# Side-chain variation in a minibinder against YadV

The target is the probable fimbrial chaperone YadV from Escherichia coli.

Target sequence: DIVISGTRVIYKSDQKSVNVRLENKGNNPLLVQSWLDTGDDNAEPGSITVPFTATPPVSRIDAKRGQTIKLMYTASTSLPKDRESVFWFNVLEVPPKPDAEKVANQSLLQLAFRTRIKLFYRPDGLKGNPSEAPLALKWFWSGSEGKASLRVTNPTPYYVSFSSGDLEASGKRYPIDVKMIAPFSDEVMKVNGLNGKANSAKVHFYAINDFGGAIEGNARL

Starting binder: GEEEYKKKLEELLKEVAKEYPGIEEEFDLEAYLQIMLFIYRNRRSIGELILKYGKVKYLIKSKEVF

The predicted pose of the binder on its target:
Amino acid sequence: DIVISGTRVIYKSDQKSVNVRLENKGNNPLLVQSWLDTGDDNAEPGSITVPFTATPPVSRIDAKRGQTIKLMYTASTSLPKDRESVFWFNVLEVPPKPDAEKVANQSLLQLAFRTRIKLFYRPDGLKGNPSEAPLALKWFWSGSEGKASLRVTNPTPYYVSFSSGDLEASGKRYPIDVKMIAPFSDEVMKVNGLNGKANSAKVHFYAINDFGGAIEGNARL
Amino acid sequence: GEEEYKKKLEELLKEVAKEYPGIEEEFDLEAYLQIMLFIYRNRRSIGELILKYGKVKYLIKSKEVF
């Protein structure tokens, strides 16, 4: 199995490249492809529409060995300088051929594993810092009568990702369907199990820092 | 489109075969190509996909990290 060295990539604009380490922790060699995409289902896959390259794009990684993937911004598409941009780094691993004798007499199942992690392109000179961004979010009640939702505004130039969140009201906790929030944007998040606006409600959330660790925060509505 | 993507993948796999002599005896490069094209055609889907290729079924498991 391939293990990626981190849960996200931070690509600062002053870097010529960023390295990502892949390790084959398994007992078999793997054929591994690495690529980036925009997360947009209408976008062309591959390097043509994404302003990054991943080198090498395909490699054989022997059992218990690793491969360093070099990610480089190509500037083929101009990216905003006042906010982060997001892309996804993909790793697909494919096992060797099954034994010919086994294939001859039966259908076989093979696993092909695809892992996607976020890549954040971070221009120089952005105000504040990414660790403070989750604590700068503004939380509001949203939605129609009978359905509880929150509108969350991100006034920062950073993406804010969450691992979890809940709303506490009247001694009860209600899970929030958290979503990543783009810079200078808002998102609507459903509060599960709550039928309407509640008095004296408090949001508890865990956001994700550059290293995959937790940033705990809360807000009163 | 898909046809241009396929041609790029085919070129890439030719370079892989040059870099790793004997790799075609160890890995089914055509199956690999079909897996990538299948992911492309189903790029909106998160989770498990099943591709049948010859006598082998490939269970393609996708995981997105937060």

All structures and binding outcomes described here are computational predictions, and none has been measured.

## The paired strand and the binder's loops

The first step, G1S+K55P, alters binder Gly1, whose backbone bonds to target Glu44, and Lys55, which touches target Val103, Ala104 and Leu108. Predicted binding is unchanged, so the starting design remains the parent, the best design so far. Pro55 loses the Ala104 hydrogen bond but keeps the Val103 packing and the Leu108 backbone bond, which apparently suffice.

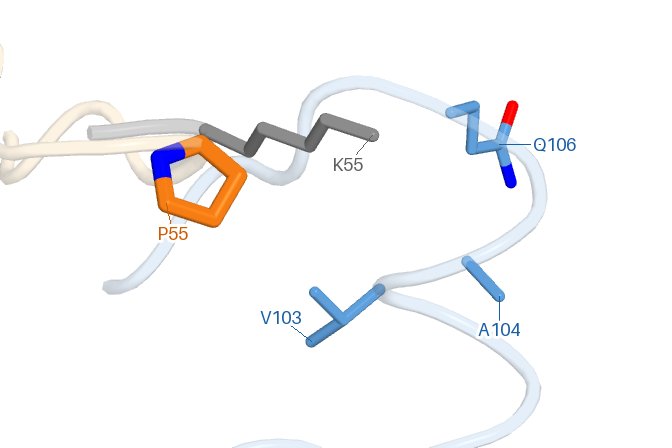
K55P, with the old side chain gray, the new one orange, and target Val103, Ala104 and Gln106 blue. Dashes in these pictures mark polar contacts in a single prediction; the text counts only contacts that most of the models share.

K61I+V65I changes a strand lysine lying against target Phe113 and a loop valine touching target Thr7 and Ile117. Predicted binding improves slightly, and this variant becomes the parent. Both isoleucines preserve the backbone pairing, and Ile65 also reaches target Thr115. Better nonpolar packing at either position could be responsible.

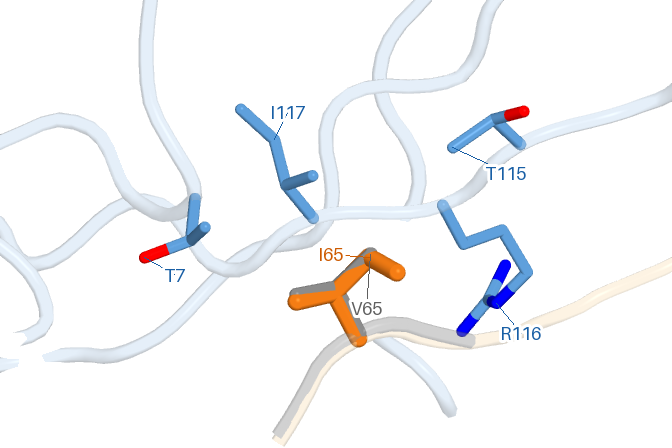
V65I beside target Thr7, Thr115, Arg116 and Ile117.

In G1S+Y20N+Q34E+R44N, the contacting residues replaced are loop Tyr20, against target Ser59 and Arg60, and loop Arg44, salt-bridged to target Asp41. The prediction is level with the parent. Asn20 still touches Arg60 and Asn44 hydrogen-bonds to Asp41, suggesting that neither the ring nor the charge is essential.

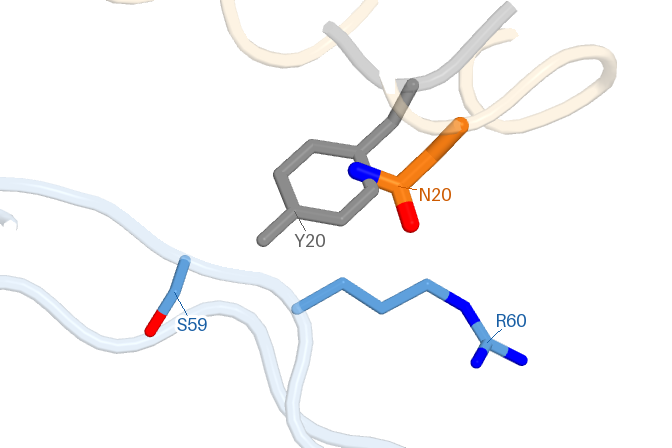
Y20N with target Ser59 and Arg60.

F27V+I39W+R43F replaces loop Phe27, nestled among target Pro29, Leu30, Leu31, Pro95 and Pro96; helical Ile39, on target Leu92 and Arg114; and loop Arg43, bonded to the target backbone at Asp41 and Ala43. Predicted binding is greatly reduced. Val27 retains only Leu31, Trp39 leaves Leu92, and Phe43 lies among target aspartates. Lost packing and a ring in acidic surroundings are both plausible causes.

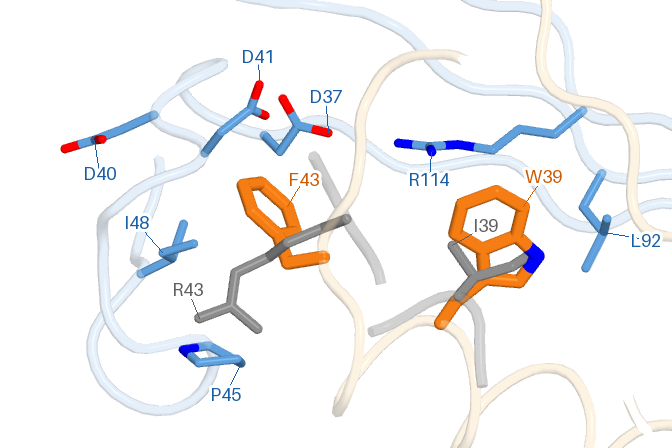
R43F and I39W with target Asp37, Asp40, Asp41, Leu92 and Arg114.

R44N+F66N removes the arginine paired with target Asp41 and the terminal ring resting on target Ile208. The swaps leave predicted binding much as it was. Asn66 gives up Ile208 but keeps a backbone bond to target Arg8, which may matter more than the side chain.

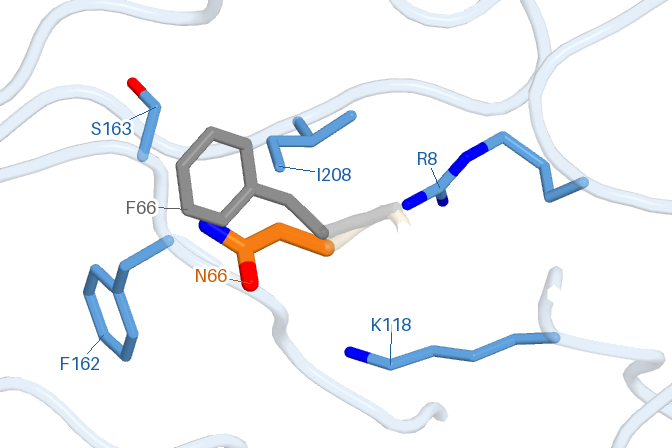
F66N near target Arg8, Ser163 and Ile208.

R44N+K57A combines the same loop swap with shortening of a strand lysine that touches target Leu109. Again the prediction hardly moves. Ala57 loses that contact while still pairing with target Leu108 and Gln110, consistent with a position that works through its backbone.

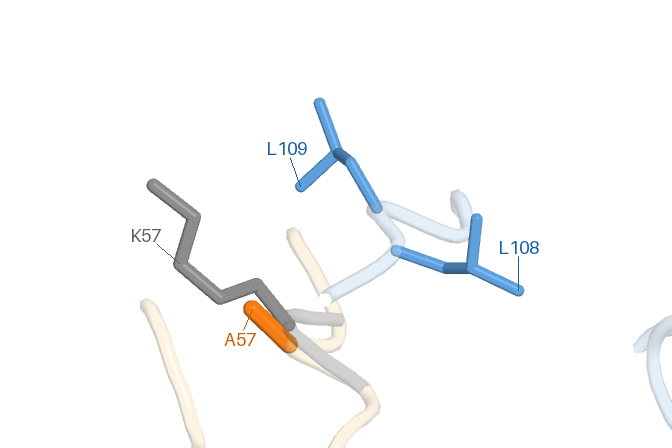
K57A beside target Leu108 and Leu109.

K57F+L59V changes the strand residues lying on target Leu109 and Leu111, respectively. Predicted binding is unchanged. Phe57 meets target Ser107, while Val59 covers both leucines, so packing seems to be redistributed without net benefit.

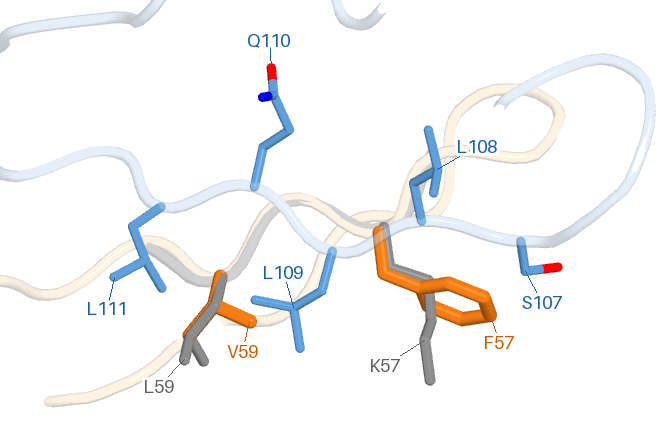
L59V and K57F along target Ser107 to Leu111.

I39E+R43K+I61Y alters binder contacts with target Leu92 and Arg114 (Ile39), the loop around target Asp41 (Arg43), and target Phe113 (Ile61). The variant ties with the parent in the prediction. Glu39 forms a salt bridge with Arg114, Lys43 only grazes the loop, and Tyr61 stays on Phe113. The new charge pair may offset the lost packing.

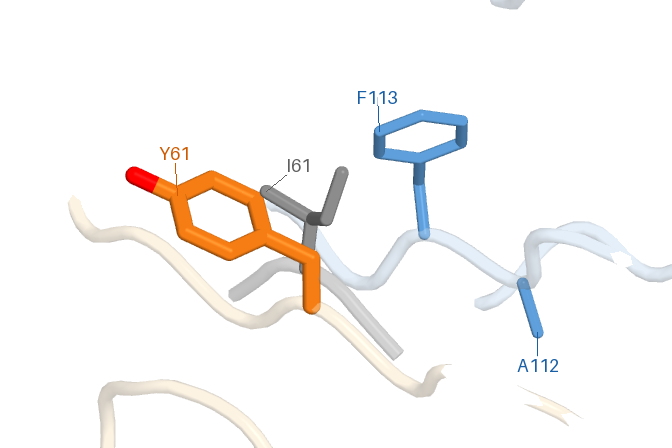
I61Y with target Ala112 and Phe113.

Y5M+Y58I+S62W replaces Tyr5, which has no steady contact in this parent, and strand residues Tyr58 and Ser62, which touch target Gln110 and Arg114. It falls far behind in the prediction. No reliable binding pose emerges, so contacts cannot explain the loss, although tryptophan might be too bulky for the serine's place.

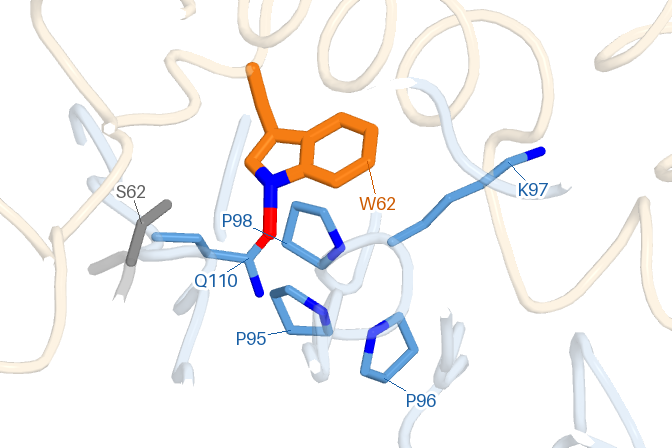
S62W, with the old binder laid onto the new pose, near target Pro95 to Pro98 and Gln110.

E4K+L59M+K63E+F66Y involves noncontacting Glu4, Leu59 on target Leu111, Lys63 paired with target Arg114 and Arg116, and Phe66 on target Ile208. Predicted binding holds steady. Met59 adds target Leu109 and Tyr66 adds target Ser163. The charge reversal at binder position 63 is probably tolerated because its bonds run through the backbone.

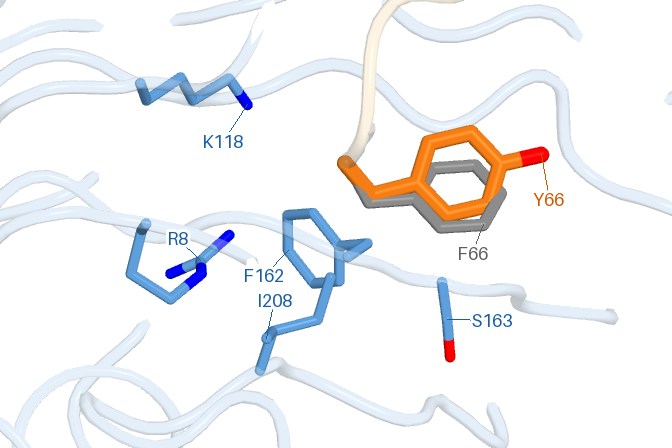
F66Y near target Arg8, Ser163 and Ile208.

## The surface around target Arg60

L12W+E26L changes helical Leu12, against target Pro57 and Val58, and loop Glu26, salt-bridged to target Arg60. The pair is predicted to weaken binding. Trp12 keeps the same partners, whereas Leu26 trades the salt bridge for contact with target Pro29 and Pro96. Losing the charge pair is a likely cost, though tryptophan's bulk could contribute.

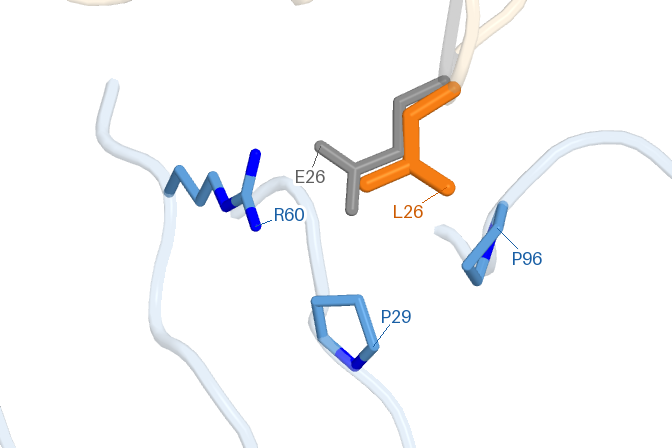
E26L among target Pro29, Arg60 and Pro96.

I23T+K55L+S62D replaces Ile23, which brushes target Leu31 and Arg60; Lys55, on target Val103, Ala104 and Leu108; and Ser62, on target Arg114. Predicted binding is reduced. Although Thr23 bonds to Arg60 and Asp62 forms a salt bridge with Arg114, Leu55 retains only a glancing contact with Leu108. Because Pro55 kept the backbone bond there and was tolerated, fraying of the strand's end is one possible explanation.

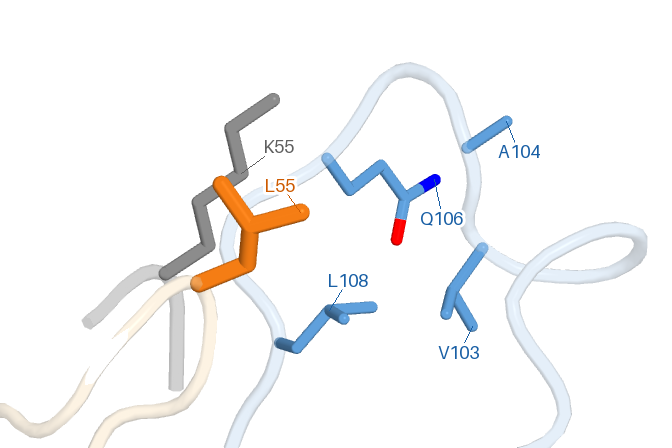
K55L with target Val103, Ala104, Gln106 and Leu108.

L9A+Y20N+I23V+R44N trims helical Leu9, which grazes target Gln33, along with Tyr20 and Ile23 near target Arg60, and Arg44 at target Asp41. Predicted binding improves, and all four swaps pass into the new parent. Ala9 has no steady contact, Val23 remains marginal, and the asparagines stay on Arg60 and Asp41. Elsewhere, binder Val16 gains target Ser59 and binder Ile39 gains target Trp35. Smaller side chains may let the helices settle differently, but no single swap can be credited.

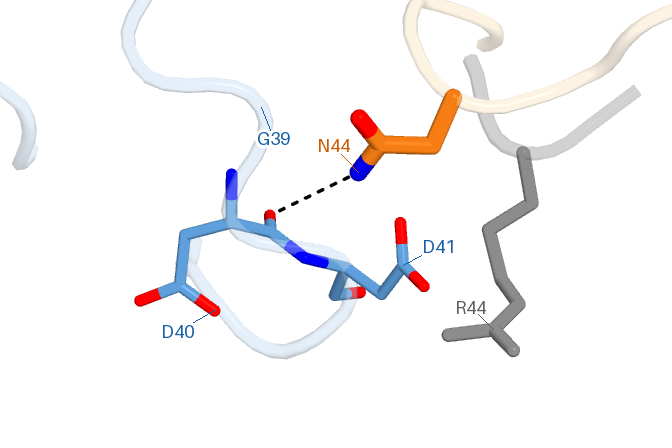
R44N beside target Gly39, Asp40 and Asp41.

## The second helix and its neighbors

Y32T+R43Q+I61F changes helical Tyr32, on target Leu31, Gln33 and Val94; Arg43, bonded to target Ala43 and Arg114; and Ile61, on target Phe113. The variant comes out slightly ahead in the prediction and is carried forward. Thr32 keeps only Val94, Gln43 keeps its backbone bond to Arg114, and Phe61 spans target Leu111 and Phe113. Binder Ile60 also gains target Ala112, but these contacts do not reveal which swap helps.

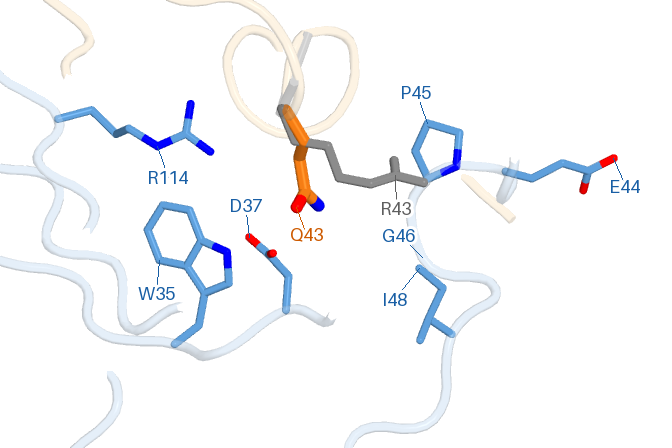
R43Q with target Trp35, Asp37, Pro45 and Arg114.

V16L+E25D+I39T alters Val16, on target Val58 and Ser59; Glu25, just reaching target Lys97; and Ile39, on target Trp35 and Leu92. Predicted binding is unchanged. Leu16 adds target Leu31 while Thr39 loses Leu92, so the effects may cancel.

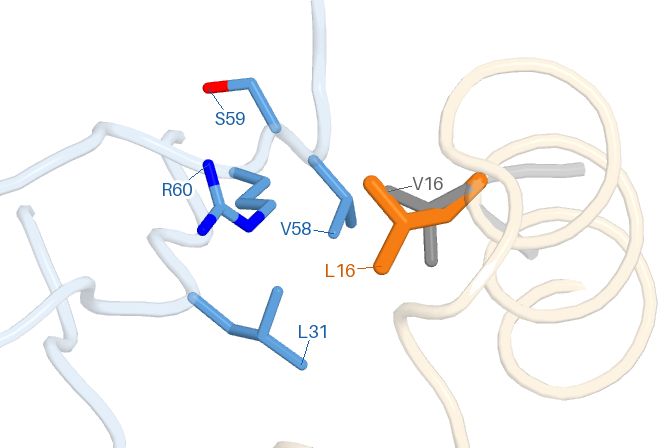
V16L among target Leu31, Val58, Ser59 and Arg60.

Q43R+F61I reverts Gln43, backbone-bonded to target Arg114, and Phe61, on target Leu111 and Phe113. The prediction stays about level. Arg43 adds contacts including target Ala43 and Pro45, and Ile61 loses Leu111. Since Thr32 remains, this hints that Y32T supplied the earlier gain, though the margin is small.

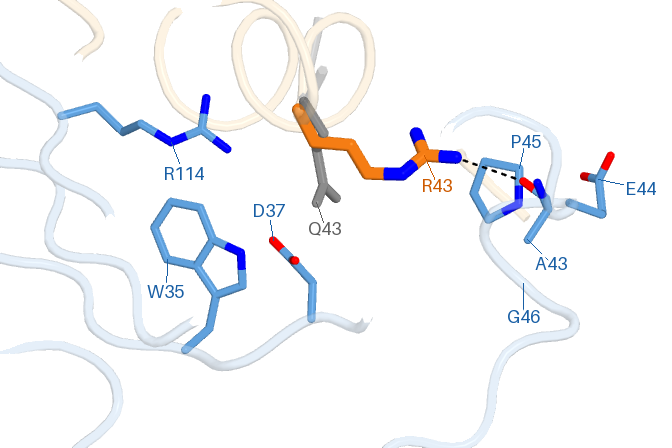
Q43R with target Ala43, Pro45 and Arg114.

T32V+F61I+F66V replaces Thr32, on target Val94; Phe61, on target Leu111 and Phe113; and Phe66, backbone-bonded to target Arg8. No appreciable change in binding is predicted. Val32 adds target Leu31, Ile61 keeps Phe113, and Val66 touches target Ile208 while retaining Arg8. Branched aliphatic residues appear adequate at all three sites.

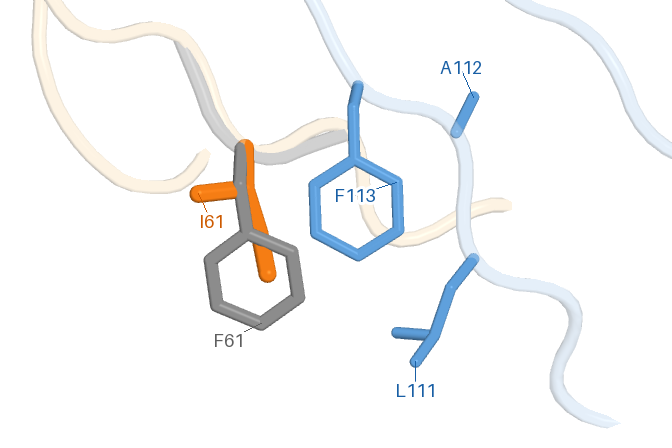
F61I beside target Leu111, Ala112 and Phe113.

## The proline-rich patch

E24W+F27M+Y40W+K63T changes Glu24, backbone-bonded to target Lys97; Phe27, in the target's proline and leucine patch; Tyr40, on target Pro45 and Gly46; and Lys63, against target Thr115. Predicted binding matches the parent's. Met27 keeps the patch except for Pro95, Trp40 stays on Pro45, and the backbone bonds at binder positions 24 and 63 persist. Long, flexible methionine seems able to stand in for the ring.

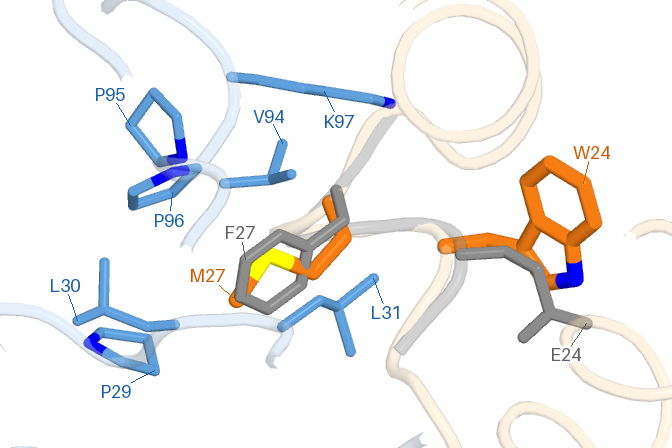
F27M and E24W with target Pro29 to Leu31 and Val94 to Lys97.

E26Q+F27L+T32Y replaces the glutamate paired with target Arg60, the phenylalanine in that same patch, and the threonine on target Val94. The combination is predicted to weaken binding sharply. The binder cannot be placed with confidence, leaving no contacts to interpret. Earlier parents carried Tyr32, so suspicion falls more on the lost charge or the smaller residue at position 27.

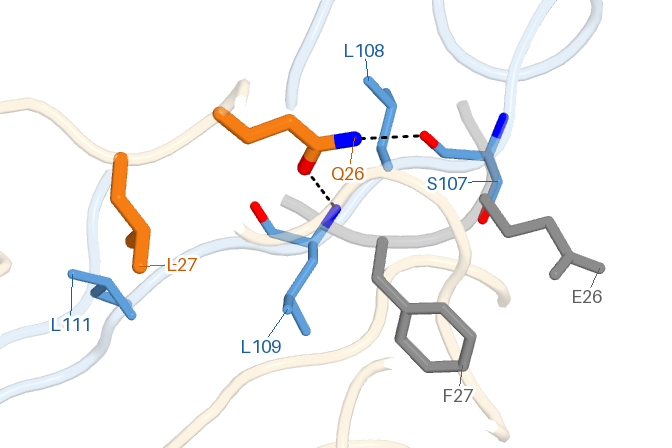
F27L and E26Q, with the old binder laid onto the new pose, near target Ser107, Leu108, Leu109 and Leu111.

## The interface as a whole

The best design is the parent produced by Y32T+R43Q+I61F. It differs from the start by L9A+Y20N+I23V+Y32T+R43Q+R44N+K61F+V65I, has a confidently modelled interface, and comes out far ahead of the start in predicted binding.

Final binder: GEEEYKKKAEELLKEVAKENPGVEEEFDLEATLQIMLFIYRNQNSIGELILKYGKVKYLIFSKEIF

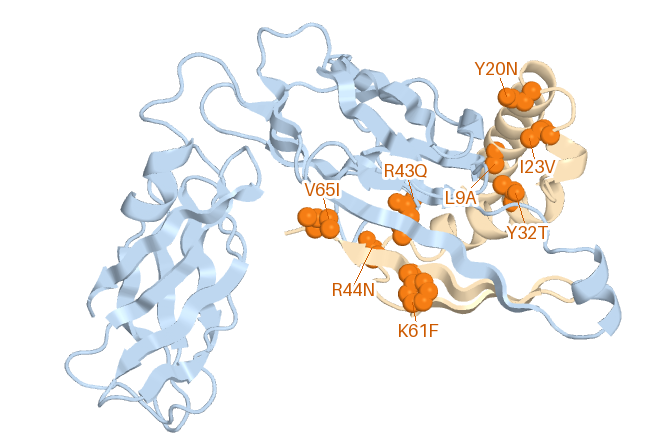
The final complex, with the target pale blue, the binder pale orange, and side chains that differ from the start as orange spheres.

The predictions favor a binder whose residues 55 to 65 pair, backbone to backbone, with target Leu108 to Arg116. Hydrophobic side chains suit binder positions 59 (leucine, valine or methionine), 61 (isoleucine or an aromatic) and 65 (isoleucine). Positions 57, 63 and 66 accept varied side chains while keeping their backbone bonds.

Away from the strand, the predictions favor binder Glu26 opposite target Arg60, and phenylalanine or methionine at position 27 to fill the proline-rich patch. Moderately sized helical residues cover the neighboring surface: Leu12 and Val16 on target Val58, and Thr32, Ile35 and Ile39 across target Leu92 and Val94. Smaller residues at binder positions 9, 20, 23 and 44 are favored as a group.

The swaps to avoid are known only from combinations. They include neutralizing Glu26, shrinking Phe27 to valine or leucine, placing tryptophan at 12, 39 or 62 or phenylalanine at 43, and changes that release the backbone bond at 55. In these predictions, a new salt bridge to target Arg114 brings no net gain when packing or strand pairing is lost alongside it.